# Substitutions in a minibinder against PcfJ

The target is PcfJ from Enterococcus faecalis.

Target sequence: MNLTKFQKWFIRKGERFNYYMDYLHMLEELDTPLNDDTVLYPENLQVAHDNAVNTLNLLKSEIEEKEYEERKKQIKVFEAEIDDLLFLTPHSLQEIVQEGSILHHCVGSQRYLEQHKQGATTIVFIRKKEEPNLPYFTLEYRNQQVTQIQGKSNRQEVPEKIKQAVRQWQENLQHALSS

Starting binder: NKMTKEEYKKYLEDLLEYVEEELEEYREYVKRFYGRRVSNELQNAASLGINSSSFINSLSSSSGVKPFWVEVFLIFFEAFGNTEKALKKALKEL

Every structure and every effect on binding described here comes from computation, not experiment.

## 1. E71V

Q: The binder's E71 lies against the target's M1 and hydrogen-bonds to its backbone. Is E71V predicted to bind more strongly or more weakly than its parent, the starting design?

A: Neither; it is about on par, and the parent stays. V71 makes no lasting target contact, which suggests that this link to M1 is dispensable.

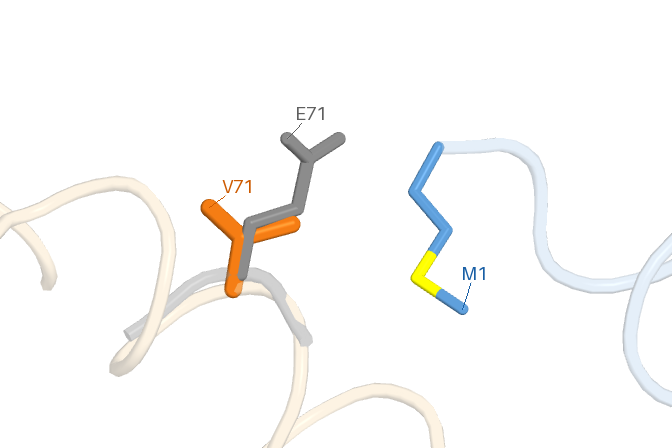
E71V beside target M1, with the old side chain gray, the new one orange and the target blue. Here and below, any dashes link polar atoms that lie close in one sampled model; a bond that most other predictions lack is treated as absent in the text.

## 2. E78G

Q: The binder's E78 rests on target L3. After E78G, is modelled binding more or less avid?

A: Apparently neither, so E78 remains. Glycine only grazes L3, and binder F76 loses target M21; those contacts seem to add little.

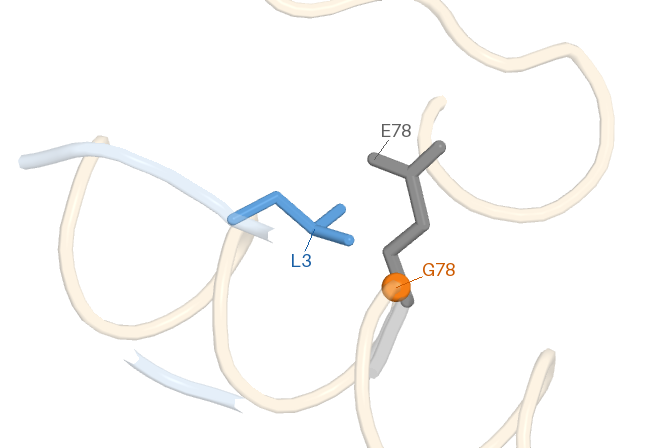
E78G beside target L3.

## 3. F33K

Q: F33, in the binder's first helix, leans on target R111. What happens to predicted affinity with F33K?

A: It rises, and this mutant becomes the parent. K33 hydrogen-bonds to target H25. A flexible polar side chain may suit this spot better than an aromatic ring.

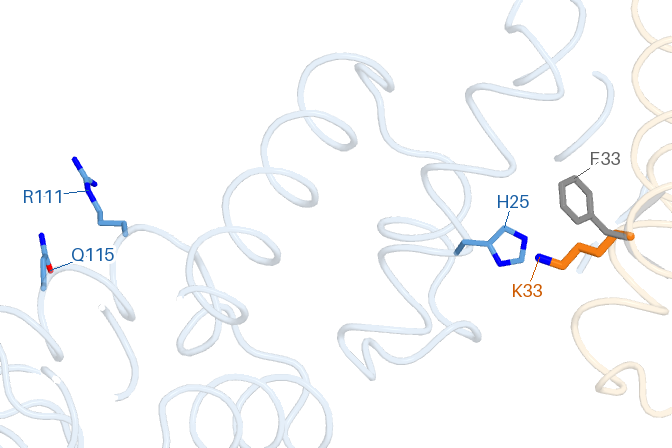
F33K with target H25, R111 and Q115.

## 4. Y18S+E25D

Q: Binder Y18 touches target I11, G14 and E15, hydrogen-bonding to the E15 backbone, while binder E25 hydrogen-bonds to target N18. Is Y18S+E25D a stronger or weaker binder than the parent?

A: Far weaker in the prediction, so it is dropped. The mutant cannot be placed reliably on the target. Both side chains are shorter and may fall short of their partners, but their effects cannot be separated.

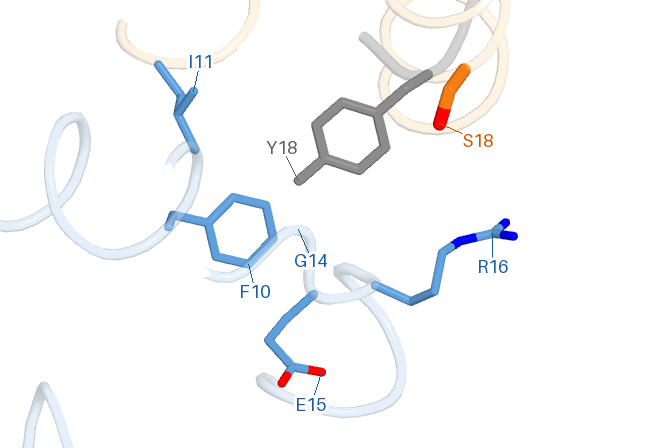
Y18S with target F10, I11, G14, E15 and R16.

## 5. K66H+I75V

Q: K66, in a binder loop, forms a salt bridge with target E28, and binder I75 meets target M1, L3 and F6. After K66H+I75V, is computed binding more or less avid?

A: Less avid, it seems. V75 keeps the same partners, while H66 has no stable ones. The lost salt bridge, the smaller valine or both could be responsible.

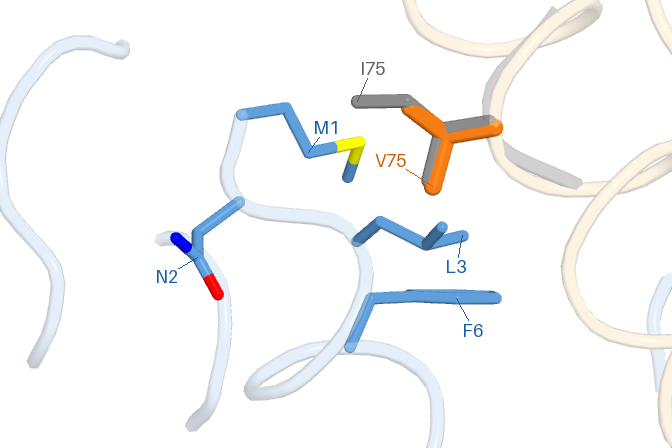
I75V with target M1, N2, L3 and F6.

## 6. W69R

Q: W69, in the binder's fourth helix, lies across target M21, L24, H25 and E28, hydrogen-bonding to E28. What does W69R do to predicted affinity?

A: Affinity falls. R69 forms a salt bridge with E28 as binder K66 loses its own. A charge pair probably cannot replace the broad packing of the indole ring.

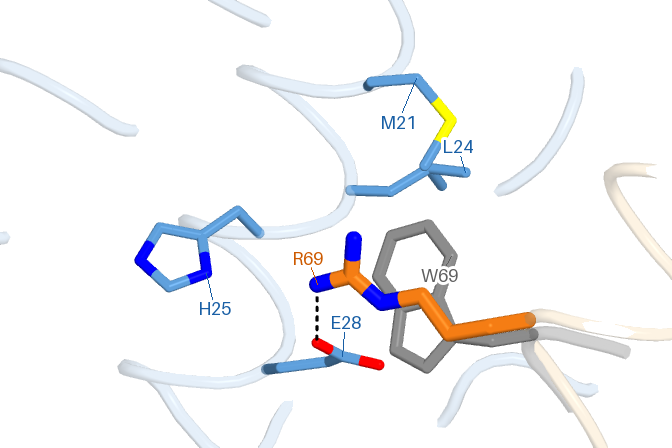
W69R with target M21, L24, H25 and E28.

## 7. F76W

Q: Binder F76 nestles among target F6, F10 and F17. Should we expect F76W to bind more strongly or more weakly than the parent?

A: More weakly. W76 meets the same rings, and binder F73 gains target M21, so the contacts do not explain the predicted loss. Tryptophan may be too bulky.

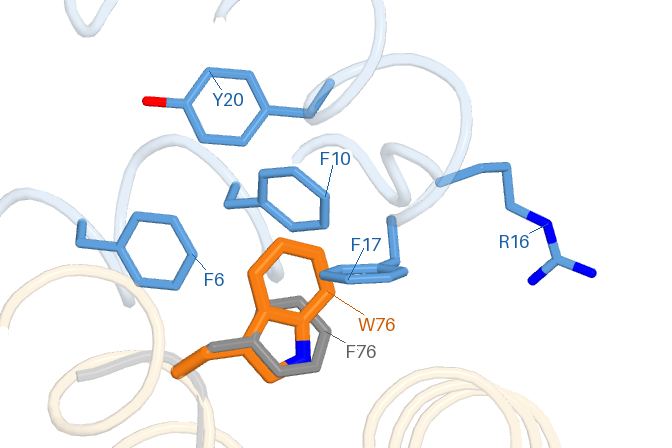
F76W with target F6, F10, R16, F17 and Y20.

## 8. F76L

Q: F76L puts leucine among those same target rings. Is modelled binding more or less avid?

A: Less avid, so F76 stays. L76 reaches target F6 and F17 but misses F10, and binder W69 loses target M21. Leucine is hydrophobic, yet probably too small to fill this aromatic cluster.

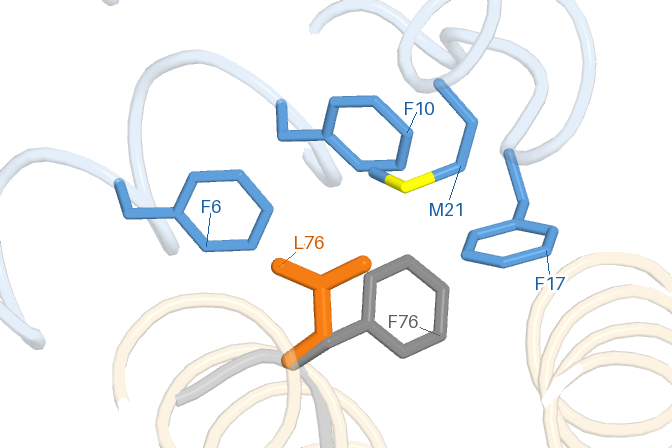
F76L with target F6, F10, F17 and M21.

## 9. L15M+E25V

Q: Binder L15 just brushes target I11, and binder E25 hydrogen-bonds to target N18. How does predicted affinity respond to L15M+E25V?

A: It rises, and both substitutions join F33K in the parent. M15 still only brushes I11, while V25 settles against target F17. Nonpolar cover for that ring is a plausible reason, though neither substitution is tested alone.

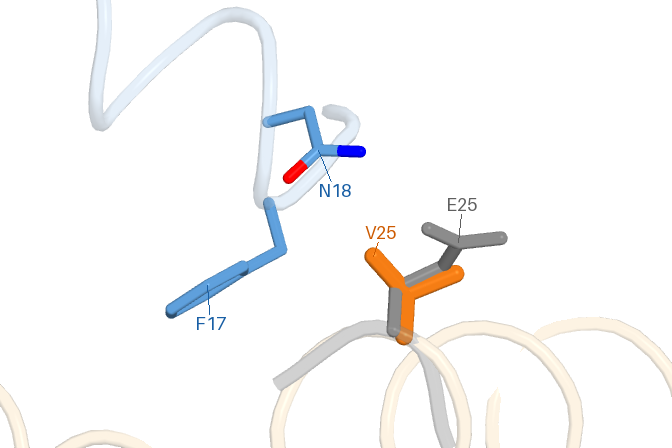
E25V with target F17 and N18.

## 10. Y26F+A79V

Q: Binder Y26 contacts target F17, and binder A79 sits against target F6 and Q7. Is Y26F+A79V computed to be a stronger or weaker binder?

A: Weaker. F26 keeps F17, and V79 adds target L3 and I11, but binder Y29, K33 and F73 lose target M21, H25 and F17, respectively. The larger valine might nudge the binder out of place, although the missing tyrosine hydroxyl could also matter.

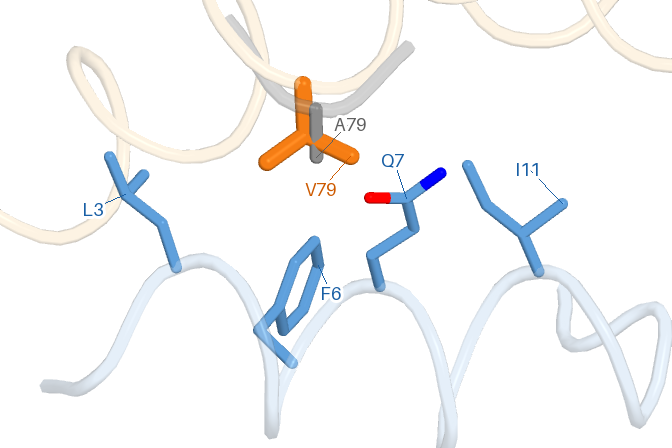
A79V with target L3, F6, Q7 and I11.

## 11. K33R+E71D

Q: Binder K33 hydrogen-bonds to target H25, and binder E71 to the target's M1 backbone. After K33R+E71D, is predicted binding more or less avid?

A: Less avid, though both charges are preserved. D71 retains the M1 contacts, R33 hardly reaches H25, and binder Y29 and F73 lose target M21 and F17. Since position 71 tolerates valine in an earlier parent, arginine is the likelier cause, but this is unproven.

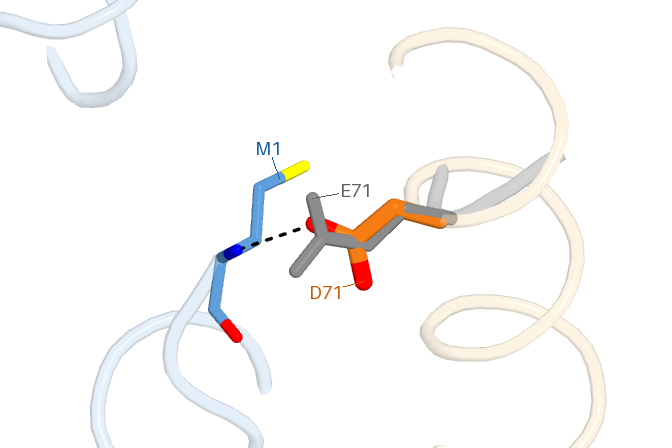
E71D beside target M1.

## 12. E78I

Q: Binder E78 still rests on target L3. What happens to computed affinity when E78I is introduced?

A: It falls. I78 also touches L3, while binder K33 loses its bond to target H25. Given the neutral result with glycine, the cost may come from accommodating a branched side chain; the local contacts do not explain it.

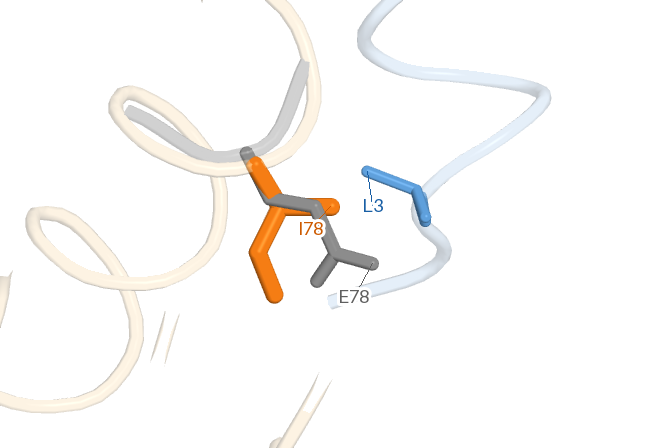
E78I beside target L3.

## 13. Y18H

Q: Binder Y18 now lies on target I11, G14 and R16, still bonded to the E15 backbone. Is Y18H a stronger or weaker binder than the parent?

A: Far weaker, by prediction. H18 keeps the hydrogen bond but misses I11, and binder Y29, K33 and F68 lose contacts too. The bond alone seems insufficient without the larger ring.

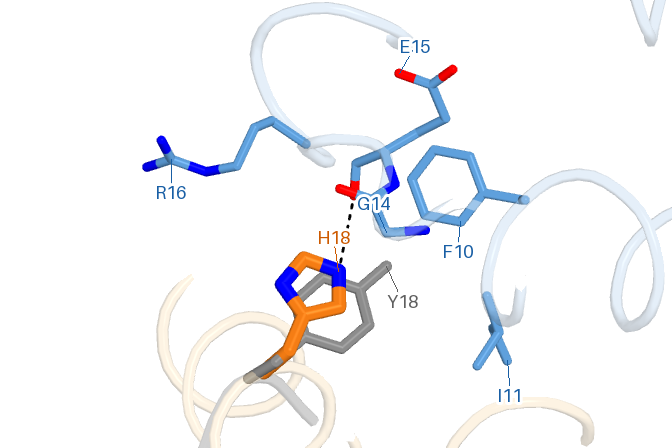
Y18H with target F10, I11, G14, E15 and R16.

## 14. K33H+W69K

Q: Binder K33 bonds to target H25, and binder W69 covers target M21, L24, H25 and E28. After K33H+W69K, is modelled binding more or less avid?

A: Less avid. H33 finds no steady partner, and K69 offers only a salt bridge to E28. As with W69R, lost ring packing is a likely cost, though H33 may contribute.

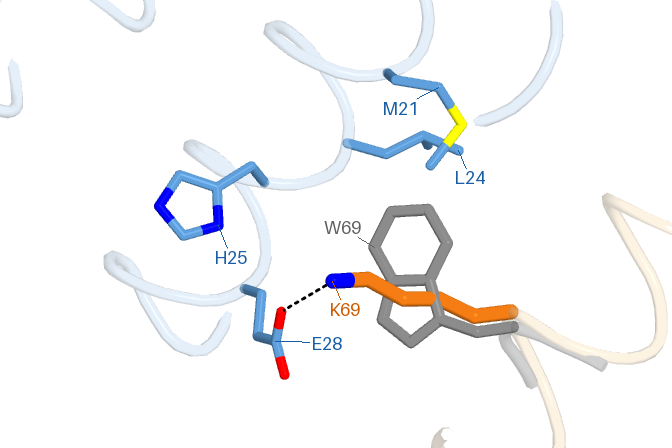
W69K with target M21, L24, H25 and E28.

## 15. Y18F

Q: Binder Y18 combines packing on target I11, G14 and R16 with its bond to the E15 backbone. What does Y18F do to predicted affinity?

A: Affinity falls sharply. F18 keeps G14 and R16 but loses both the bond and I11, and contacts from binder K33 and F73 also go. Only a hydroxyl is missing, so it probably anchors the ring.

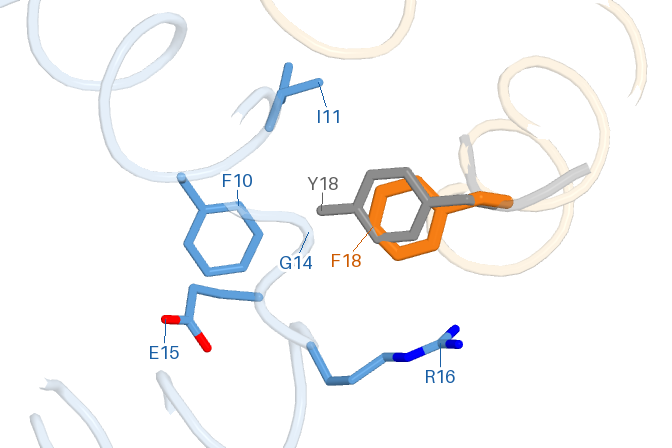
Y18F with target F10, I11, G14, E15 and R16.

## 16. F80P

Q: F80, in the binder's fourth helix, presses on target F10 and I11. Is F80P expected to be a stronger or weaker binder?

A: Far weaker. P80 holds no target contact, and others rearrange, with binder F68 leaving target L24 and L40. Proline removes the ring and, lacking a backbone NH, probably disturbs the helix too.

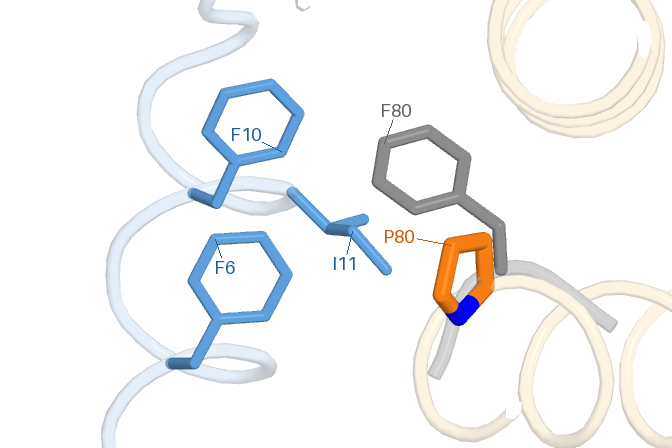
F80P with target F6, F10 and I11.

## 17. Y26I

Q: Binder Y26 lies against target F17. After Y26I, is predicted binding more or less avid?

A: More avid, it seems, making this the new parent. I26 still meets F17, while binder K66 and E71 let go of target E28 and M1. The contacts do not explain the gain; a compact aliphatic group may simply fit the ring better.

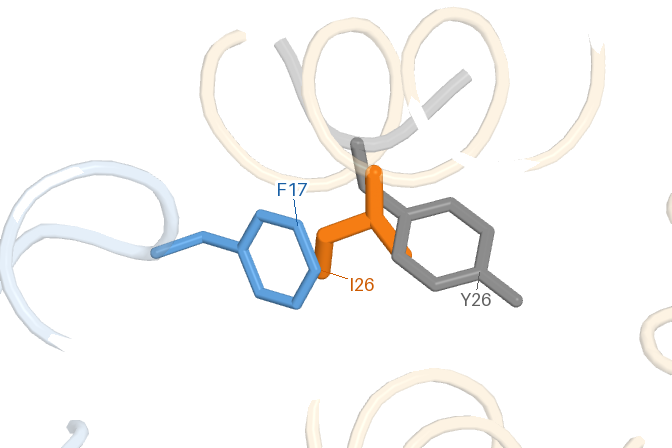
Y26I beside target F17.

## 18. F76V

Q: In this parent, binder F76 touches target F6, F10, F17 and Y20. What happens to computed affinity with F76V?

A: It falls, and the parent stays. V76 loses F10 and Y20, and binder V25 loses F17. Renewed contact between binder E71 and V72 and target M1 apparently cannot offset an underfilled cluster.

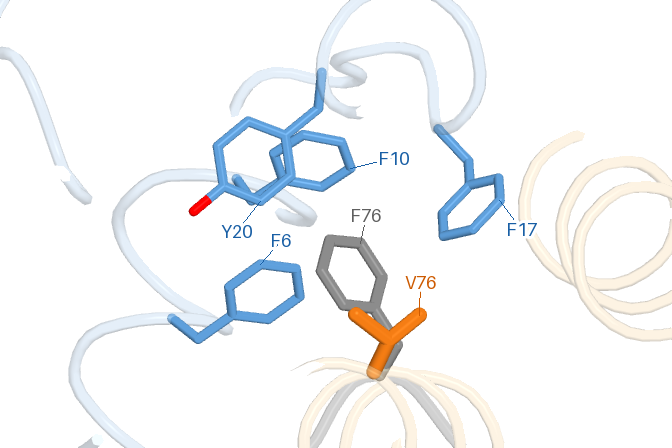
F76V with target F6, F10, F17 and Y20.

## What PcfJ wants from a binder

The best design carries L15M+E25V+Y26I+F33K. It is predicted to bind far better than the start, with a confidently modelled interface.

Final binder: NKMTKEEYKKYLEDMLEYVEEELEVIREYVKRKYGRRVSNELQNAASLGINSSSFINSLSSSSGVKPFWVEVFLIFFEAFGNTEKALKKALKEL

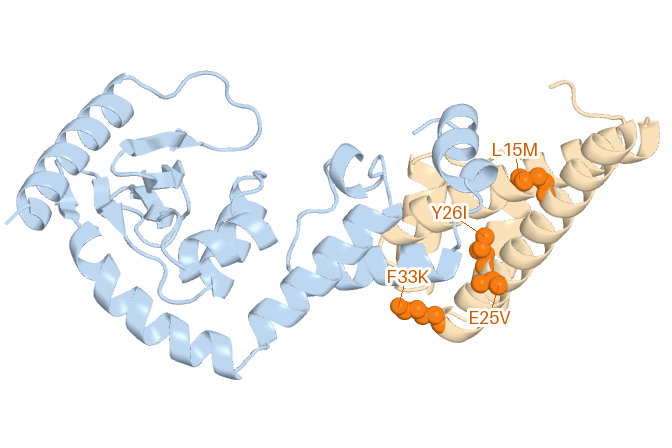
The final complex, with the target pale blue, the binder pale orange and side chains that differ from the start as orange spheres.

The predictions favor aromatic anchors on the binder's first and fourth helices. Position 18 wants tyrosine, which both reaches target I11 and bonds to the target's E15 backbone. Position 76 wants phenylalanine among target F6, F10, F17 and Y20, where larger and smaller replacements both fare worse. Binder W69 covers the target helix from M21 to E28, and binder F80 covers target F10 and I11, although only proline is tried in its place.

Around target F17, the predictions favor compact nonpolar binder residues: I26, and V25 as tested together with M15. Lysine is preferred at binder position 33, although its bond to target H25 is absent from the final model.

They disfavor histidine or phenylalanine at binder position 18, a positive charge at 69, isoleucine at 78 and proline at 80. The contacts of binder E71 and E78 with the target's N-terminal residues appear expendable, and a new salt bridge seems a poor trade for a well-fitted ring.